Editing a minibinder against an ASCH domain-containing protein

A valine lies midway along a run of nonpolar residues in a loop of the target, an ASCH domain-containing protein. Lysines and arginines nearby give the site a mixed oily and basic character. A 93-residue minibinder was edited against this site, and each variant was compared with the incumbent, the best design so far. All structures and effects described here are a model's predictions, plausible but unverified.

Target sequence: MRVLAVKPKYAHNIIDGKKTIEVRSRETRIRERIAIYATSPEQKIIGTVEIVASSRCNDDIEYEIYKNEHLAPSEYYKEGKTCFWHLRRHLKFETPISYKPPKGAVVWSNFELPEGE

Starting binder: MSYEEMEEIEEKLEKIAEKLLEKKFKERGFSEKLQKIAKEEVYYSIEDGISYGQFEAEGELEKMLNDSEGDFTVEDLVDFVLNEIEEKIKKAQ

Folding the sequences together gives this model.
């Protein structure tokens, strides 16, 4: 399963179902269920979520209109680059899984989830 | 960190990565097409790491800029991207 690295605050917002838009600097063609890795100091896979769509954020006005969906700070907006990854069907793990990404993995890595996750 | 500081750090890291990529493309025998793909992935990873805090702490950025002993270097980022591309090619054969 593909693993997306996310800063702990935002990772928990995704897995708790509060954040349905992930903010990145590029669109994605990935349309599947992914694992969410909460980075240091947590260093755990905390759940899964599905990427269902990708779109460009056209300007700072649109960025602020979707603030309740992305929950990201205003300074994360980059004109001409900011994209929205639309997330649905969050699943929180009862027990987060300790995980160490391969050295050099910033955005994506891969992990074999235990049976039943 | 201000927008100007982020752009300055990003530019410095990208310069380090560019030098590493030129050397590693020759060593690994990457075609021009694969070099373009690899550059795009490396620059995206640097930008995403700075913009969204994926480098985990300000100290990690400082270690990367100073090419010091750390858990994570620009070379580690570059090698990860190139290794992933090589693995995808192997699986497609």
């Amino acid at each position: 399963m593909r693993v997306l690295a996310v800063k702990p605050k935002y990772a928990h917002n995704i897995i708790d179902g509060k954040k349905t838009i992930e903010v990145r600097s590029r669109e994605t063609r990935i349309r599947e269920r992914i694992a969410i890795y909460a980075t240091s100091p947590e260093q755990k896979i905390i759940g899964t979520v599905e990427i269902v769509a990708s779109s460009r954020c056209n300007d700072d006005i649109e960025y602020e209109i979707y603030k309740n969906e992305h929950l990201a700070p205003s300074e994360y907006y980059k004109e001409g680059k900011t994209c929205f990854w639309h997330l649905r069907r969050h699943l929180k793990f009862e027990t987060p899984i300790s995980y160490k990404p391969p050295k050099g993995a910033v955005v994506w890595s891969n992990f074999e989830l235990p049976e039943g996750e | 960190m201000s927008y100007e500081e982020m752009e300055e750090i990003e530019e410095k890291l990208e310069k380090i990565a560019e030098k590493l990529l030129e050397k590693k493309f020759k060593e690994r025998g990457f075609s021009e097409k694969l070099q373009k793909i690899a550059k795009e992935e490396v620059y995206y990873s640097i930008e995403d790491g700075i913009s969204y805090g994926q480098f985990e702490a300000e100290g990690e950025l400082e270690k990367m800029l100073n090419d010091s002993e750390g858990d994570f270097t620009v070379e580690d980022l570059v090698d990860f991207v190139l290794n992933e591309i090589e693995e995808k090619i192997k699986k497609a054969q």

Edited residues belong to the binder, and their contacts to the target.

The first variant was E40→K/S45→K/F80→L. E40 had grazed R26, S45 had brushed V106 and V107, and F80, in helix 4, had rested on P102, G104 and A105. With these edits in place, the binder was predicted to bind far worse, and no reliable pose emerged. Lysines near a basic surface and the missing ring were both plausible causes.

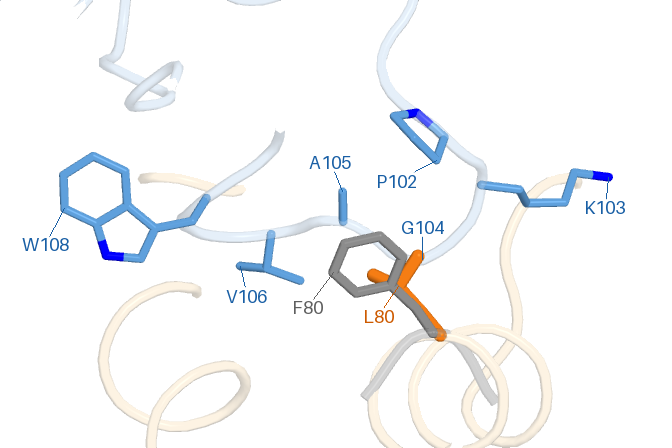
F80→L overlaid on the earlier pose near target P102, G104 and A105, with the old side chain gray, the new one orange and target residues blue. In every panel, a dashed line is a polar contact in that particular model; a bond that most other predictions lack is treated as absent in the text.

In E56→D/F80→L, the same ring was replaced alongside a loop glutamate with no steady contact. Once edited, the binder was modelled as binding much more loosely, again without a dependable pose. Since E56→D was conservative, suspicion fell on the leucine.

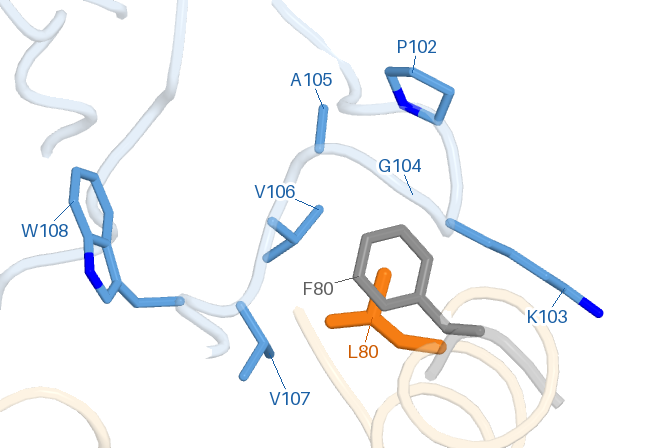
F80→L beside target P102, G104 and A105.

E47→L/E56→I/F80→A changed those two positions and E47, which had formed salt bridges from helix 2 to K78 and K81. These edits were expected to lower affinity sharply. The binder could not be placed confidently, perhaps because it had lost both charge pairing and ring packing.

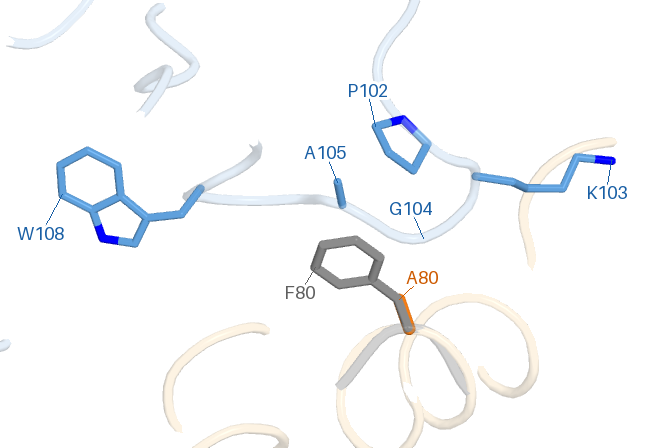
F80→A overlaid on the earlier pose near target P102, G104 and A105.

S51→T/D79→N altered a serine hydrogen-bonded to K78 and an aspartate without a steady partner. The pair was predicted to leave the binder binding more tightly, and it became the incumbent. T51 kept the bond and also nestled against K78, probably helped by its extra methyl group, while N79 remained unengaged. Binder E47 gained a hydrogen bond to target S25, and binder Y52 a backbone bond to target Y76.

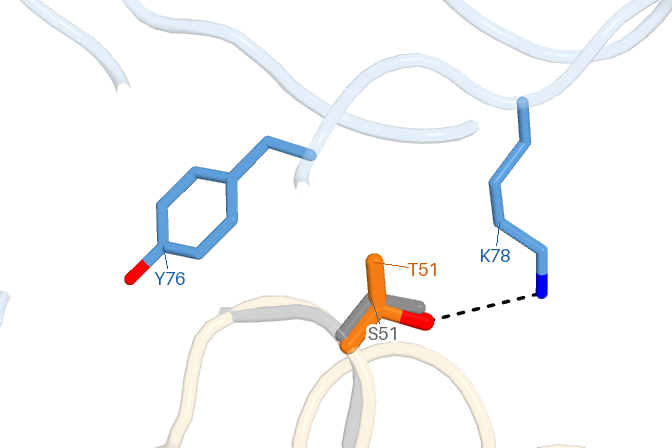
S51→T beside target Y76 and K78.

S45→E/F80→L replaced a serine lying against V106 and the ring over P102, G104 and A105. With both in place, predicted binding was far worse, with no trustworthy pose. A carboxylate beside a valine may have compounded the loss of the ring.

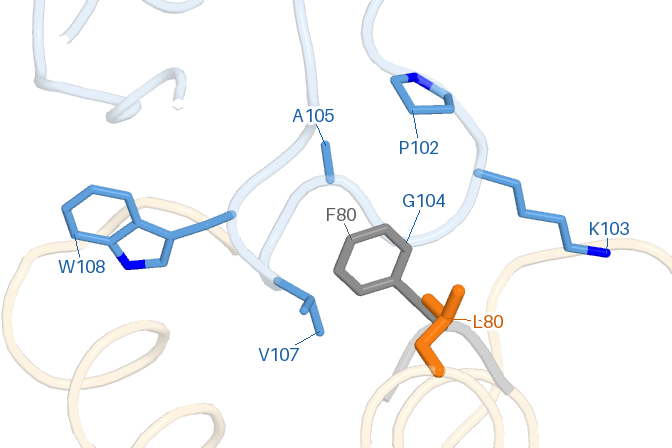
F80→L near target P102, G104, A105 and V107.

In M1→Y/M6→E/Y52→G, M1 had held no steady contact and M6 had skimmed E75. Y52 had lain against V23, R24 and Y76 and hydrogen-bonded to the backbone of R24 and S25. Once changed, the binder was computed to bind much more loosely. None of the new residues held a contact, the pose shifted, and binder E47 lost target K78. Removing the tyrosine, which supplied both packing and polar bonds, was the likeliest cause.

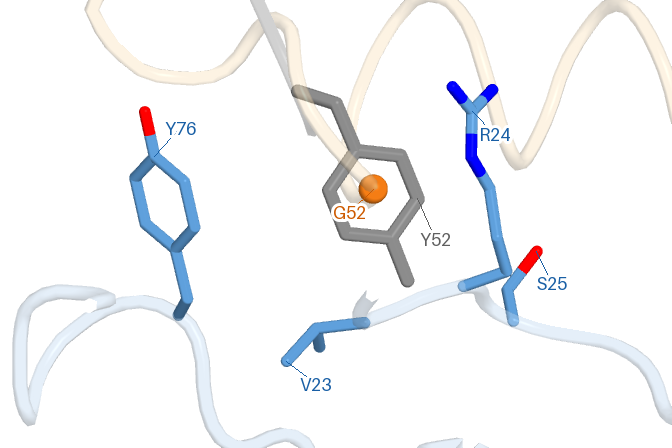
Y52→G beside target V23, R24, S25 and Y76.

Q54→E/F80→L combined the ring replacement with a change to a loop glutamine bonded to the backbone of A5. It was expected to lower affinity greatly, and yielded no credible pose. Every variant carrying L80 had fared this way, suggesting that a branched side chain could not cover the loop as a flat ring did, although the edit was never tested alone.

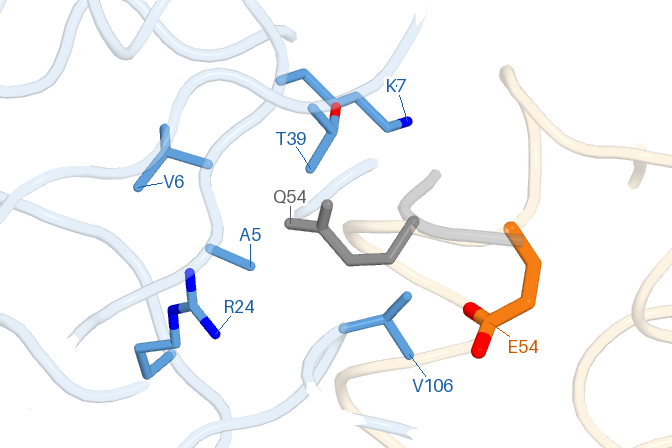
Q54→E near target A5, V6, K7 and V106.

Before E56→Q/L77→D, the incumbent's E56 had formed a salt bridge with K7, and L77 had leaned on V106. The edits probably left the binder binding less tightly, by the model's estimate. Q56 only grazed K7, and D77 set a charge against V106. Either could have outweighed a new salt bridge from binder D76 to target K103.

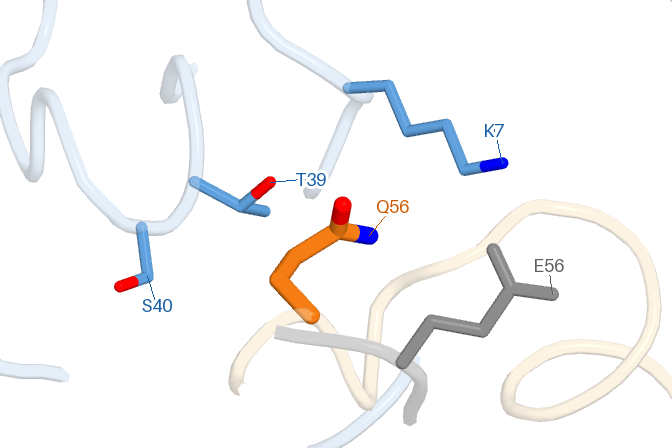
E56→Q near target K7, T39 and S40.

Q54→W/F55→I/F80→Y changed the glutamine bonded to A5, a phenylalanine against V106, and the helix 4 ring. With these in place, the binder was predicted to bind worse. W54 reached T39 and V106, but I55 left V106 and merely brushed K7. Y80 kept the ring's packing and added a hydrogen bond to the W108 backbone, so the loop edits seemed the likelier liability.

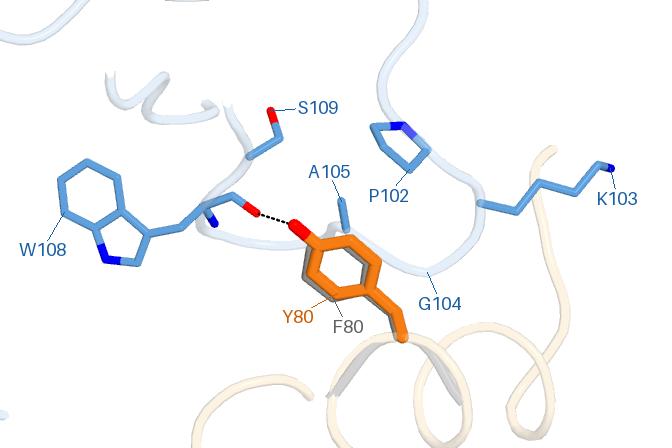
F80→Y beside target P102, G104, A105 and W108.

In Y3→K/Q54→L/D76→N, Y3 had lightly touched E75 and Y77, Q54 had bonded to A5, and D76 had rested against K103. Once edited, the binder was modelled as binding more tightly, and this variant became the incumbent. K3 hydrogen-bonded to the Y77 backbone, L54 settled against V106 and V107, and N76 stayed on K103. Leucine plausibly suited the oily valines, though its share of the gain was not isolated.

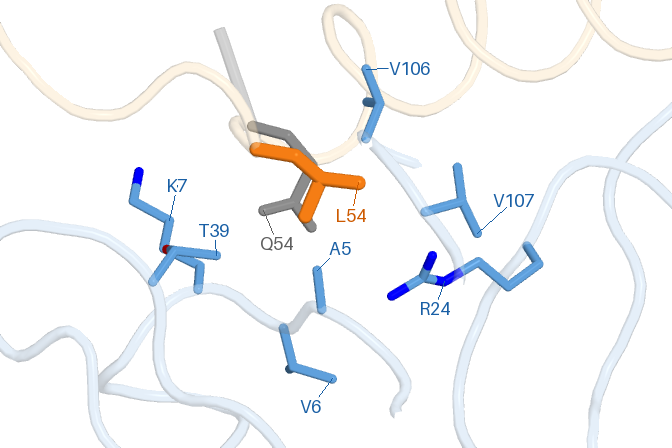
Q54→L near target A5, V106 and V107.

E41→D/F80→Y shortened an acid paired with R26 and added a hydroxyl to the ring over P102, G104 and A105. It was expected to raise affinity, and both edits were carried forward. D41 kept its salt bridge, and Y80 again combined packing with a bond to the W108 backbone. That bond was a likely contributor, supporting the view that Y80's earlier companions had masked a useful edit.

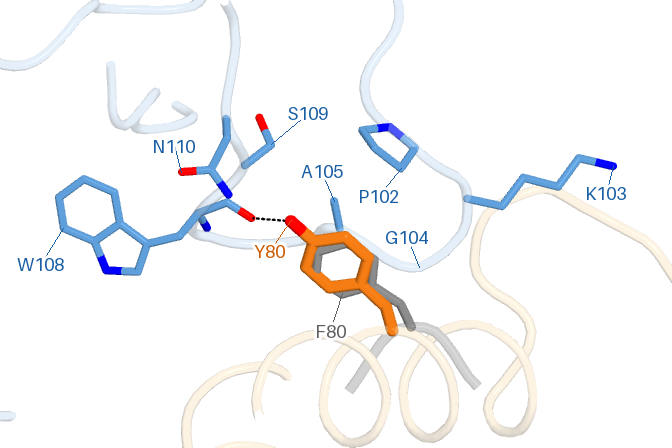
F80→Y near target P102, G104, A105 and W108.

N76→Y/L77→H enlarged the residue against K103 and made the one against V106 more polar. In the prediction, this left the binder binding far less tightly. Y76 reached G104, A105 and the W108 backbone, while H77 bonded to the backbone of G104 and V106. However, the pose shifted, and binder D48 lost its salt bridge to target R24. The local gains apparently came at the expense of helix 2's fit.

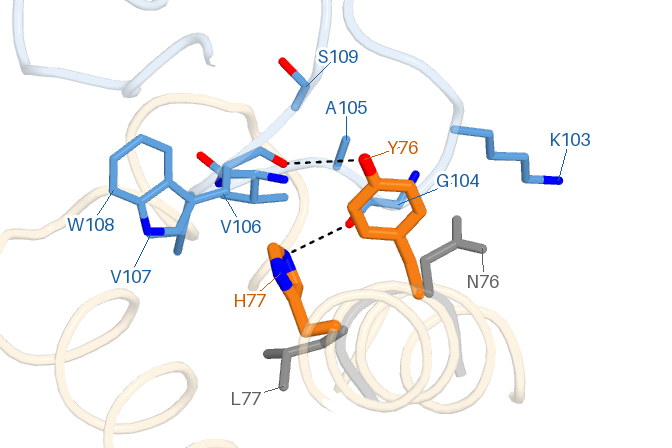
N76→Y/L77→H near target G104, V106 and W108, with the old binder overlaid on the new pose.

In E47→R/E56→Y, E47 had engaged S25, K78 and K81, whereas E56 had only skimmed K7 and S40. With these edits, computed binding was far worse and the pose uncertain. An arginine facing the lysines probably turned attraction into repulsion.

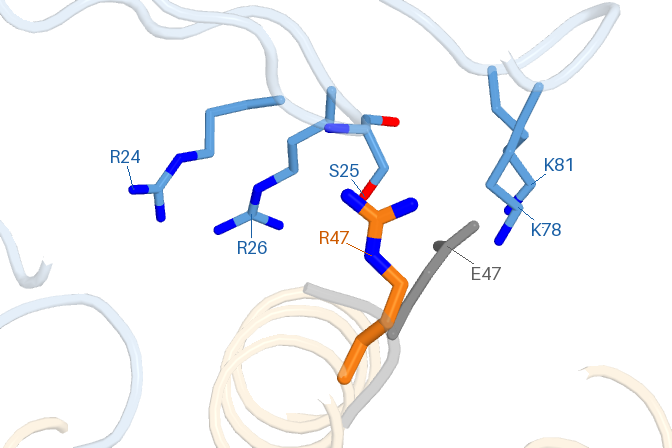
E47→R overlaid on the earlier pose near target S25, K78 and K81.

E47→D/D71→E shortened that same glutamate and lengthened a loop aspartate touching K100, K103 and G104. Once altered, the binder was predicted to bind more loosely. The salt bridges survived, but D47 lost S25 and E71 no longer lay against K103. Side-chain length seemed to matter even with charge preserved.

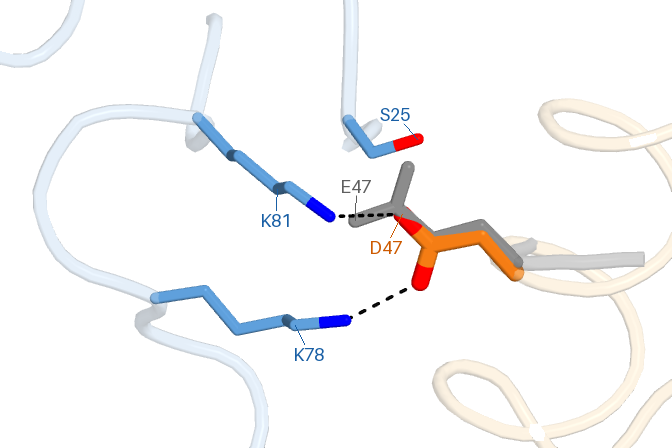
E47→D beside target S25, K78 and K81.

Y44→T/Y52→N replaced the helix 2 tyrosines, one covering S25, R26 and V107, the other engaging V23, R24, S25 and Y76. These edits were expected to lower affinity steeply, and no convincing pose was found. Small polar residues presumably could not supply the rings' broad surfaces.

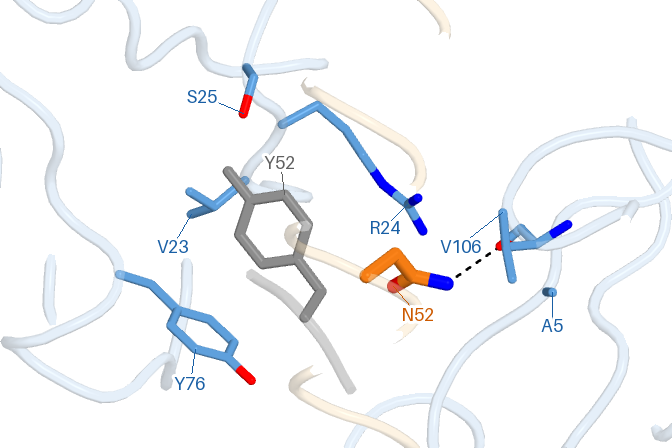
Y52→N near target V23, R24, S25 and Y76.

F55→A/N76→Y trimmed the ring against V106 and enlarged the residue against K103. The model suggested that this left the binder binding much less tightly, with no settled pose. Exposing V106 may have hurt, and so may the bulky tyrosine, which had appeared in the earlier N76→Y/L77→H variant too.

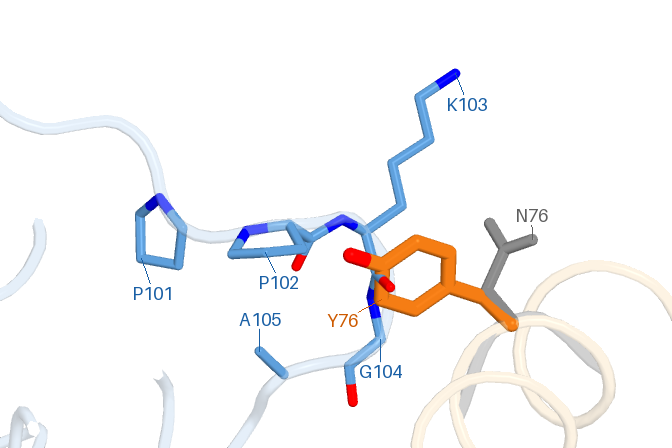
N76→Y overlaid on the earlier pose near target P102, K103 and G104.

The best design overall carried Y3→K/E41→D/S51→T/Q54→L/D76→N/D79→N/F80→Y. Its modelled interface was confident, and it was predicted to bind far better than the start.

Final binder: MSKEEMEEIEEKLEKIAEKLLEKKFKERGFSEKLQKIAKEDVYYSIEDGITYGLFEAEGELEKMLNDSEGDFTVENLVNYVLNEIEEKIKKAQ

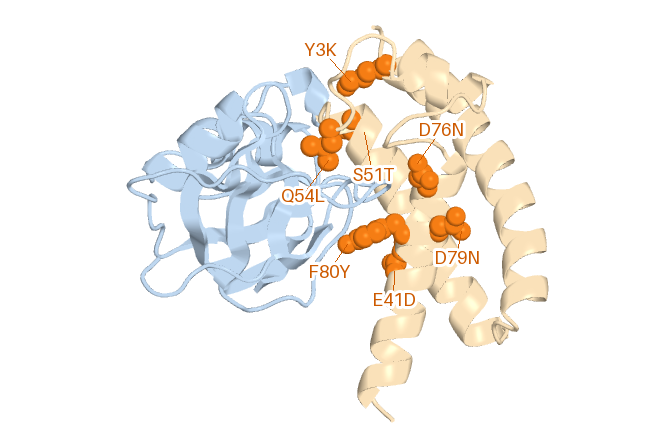
The final complex, with the target pale blue, the binder pale orange and side chains differing from the start as orange spheres.

The predictions favored a binder that covered the target's nonpolar loop. This meant an aromatic ring at binder position 80 over target P102, G104 and A105, preferably tyrosine to reach the W108 backbone, and hydrophobic binder residues L54, F55 and L77 around target V106. Binder tyrosines 44 and 52 carried the neighboring stretch, target V23 to R26.

Around these, the predictions favored binder acids facing target bases: D41 at R26, D48 at R24, D71 at K100, and a full-length E47 at K78 and K81. Binder T51 and K3 accompanied gains, but only in combination with other edits. The changes to avoid were stripping the aromatic rings, putting charge against target V106, reversing the charge at binder position 47, and adding bulk at binder position 76.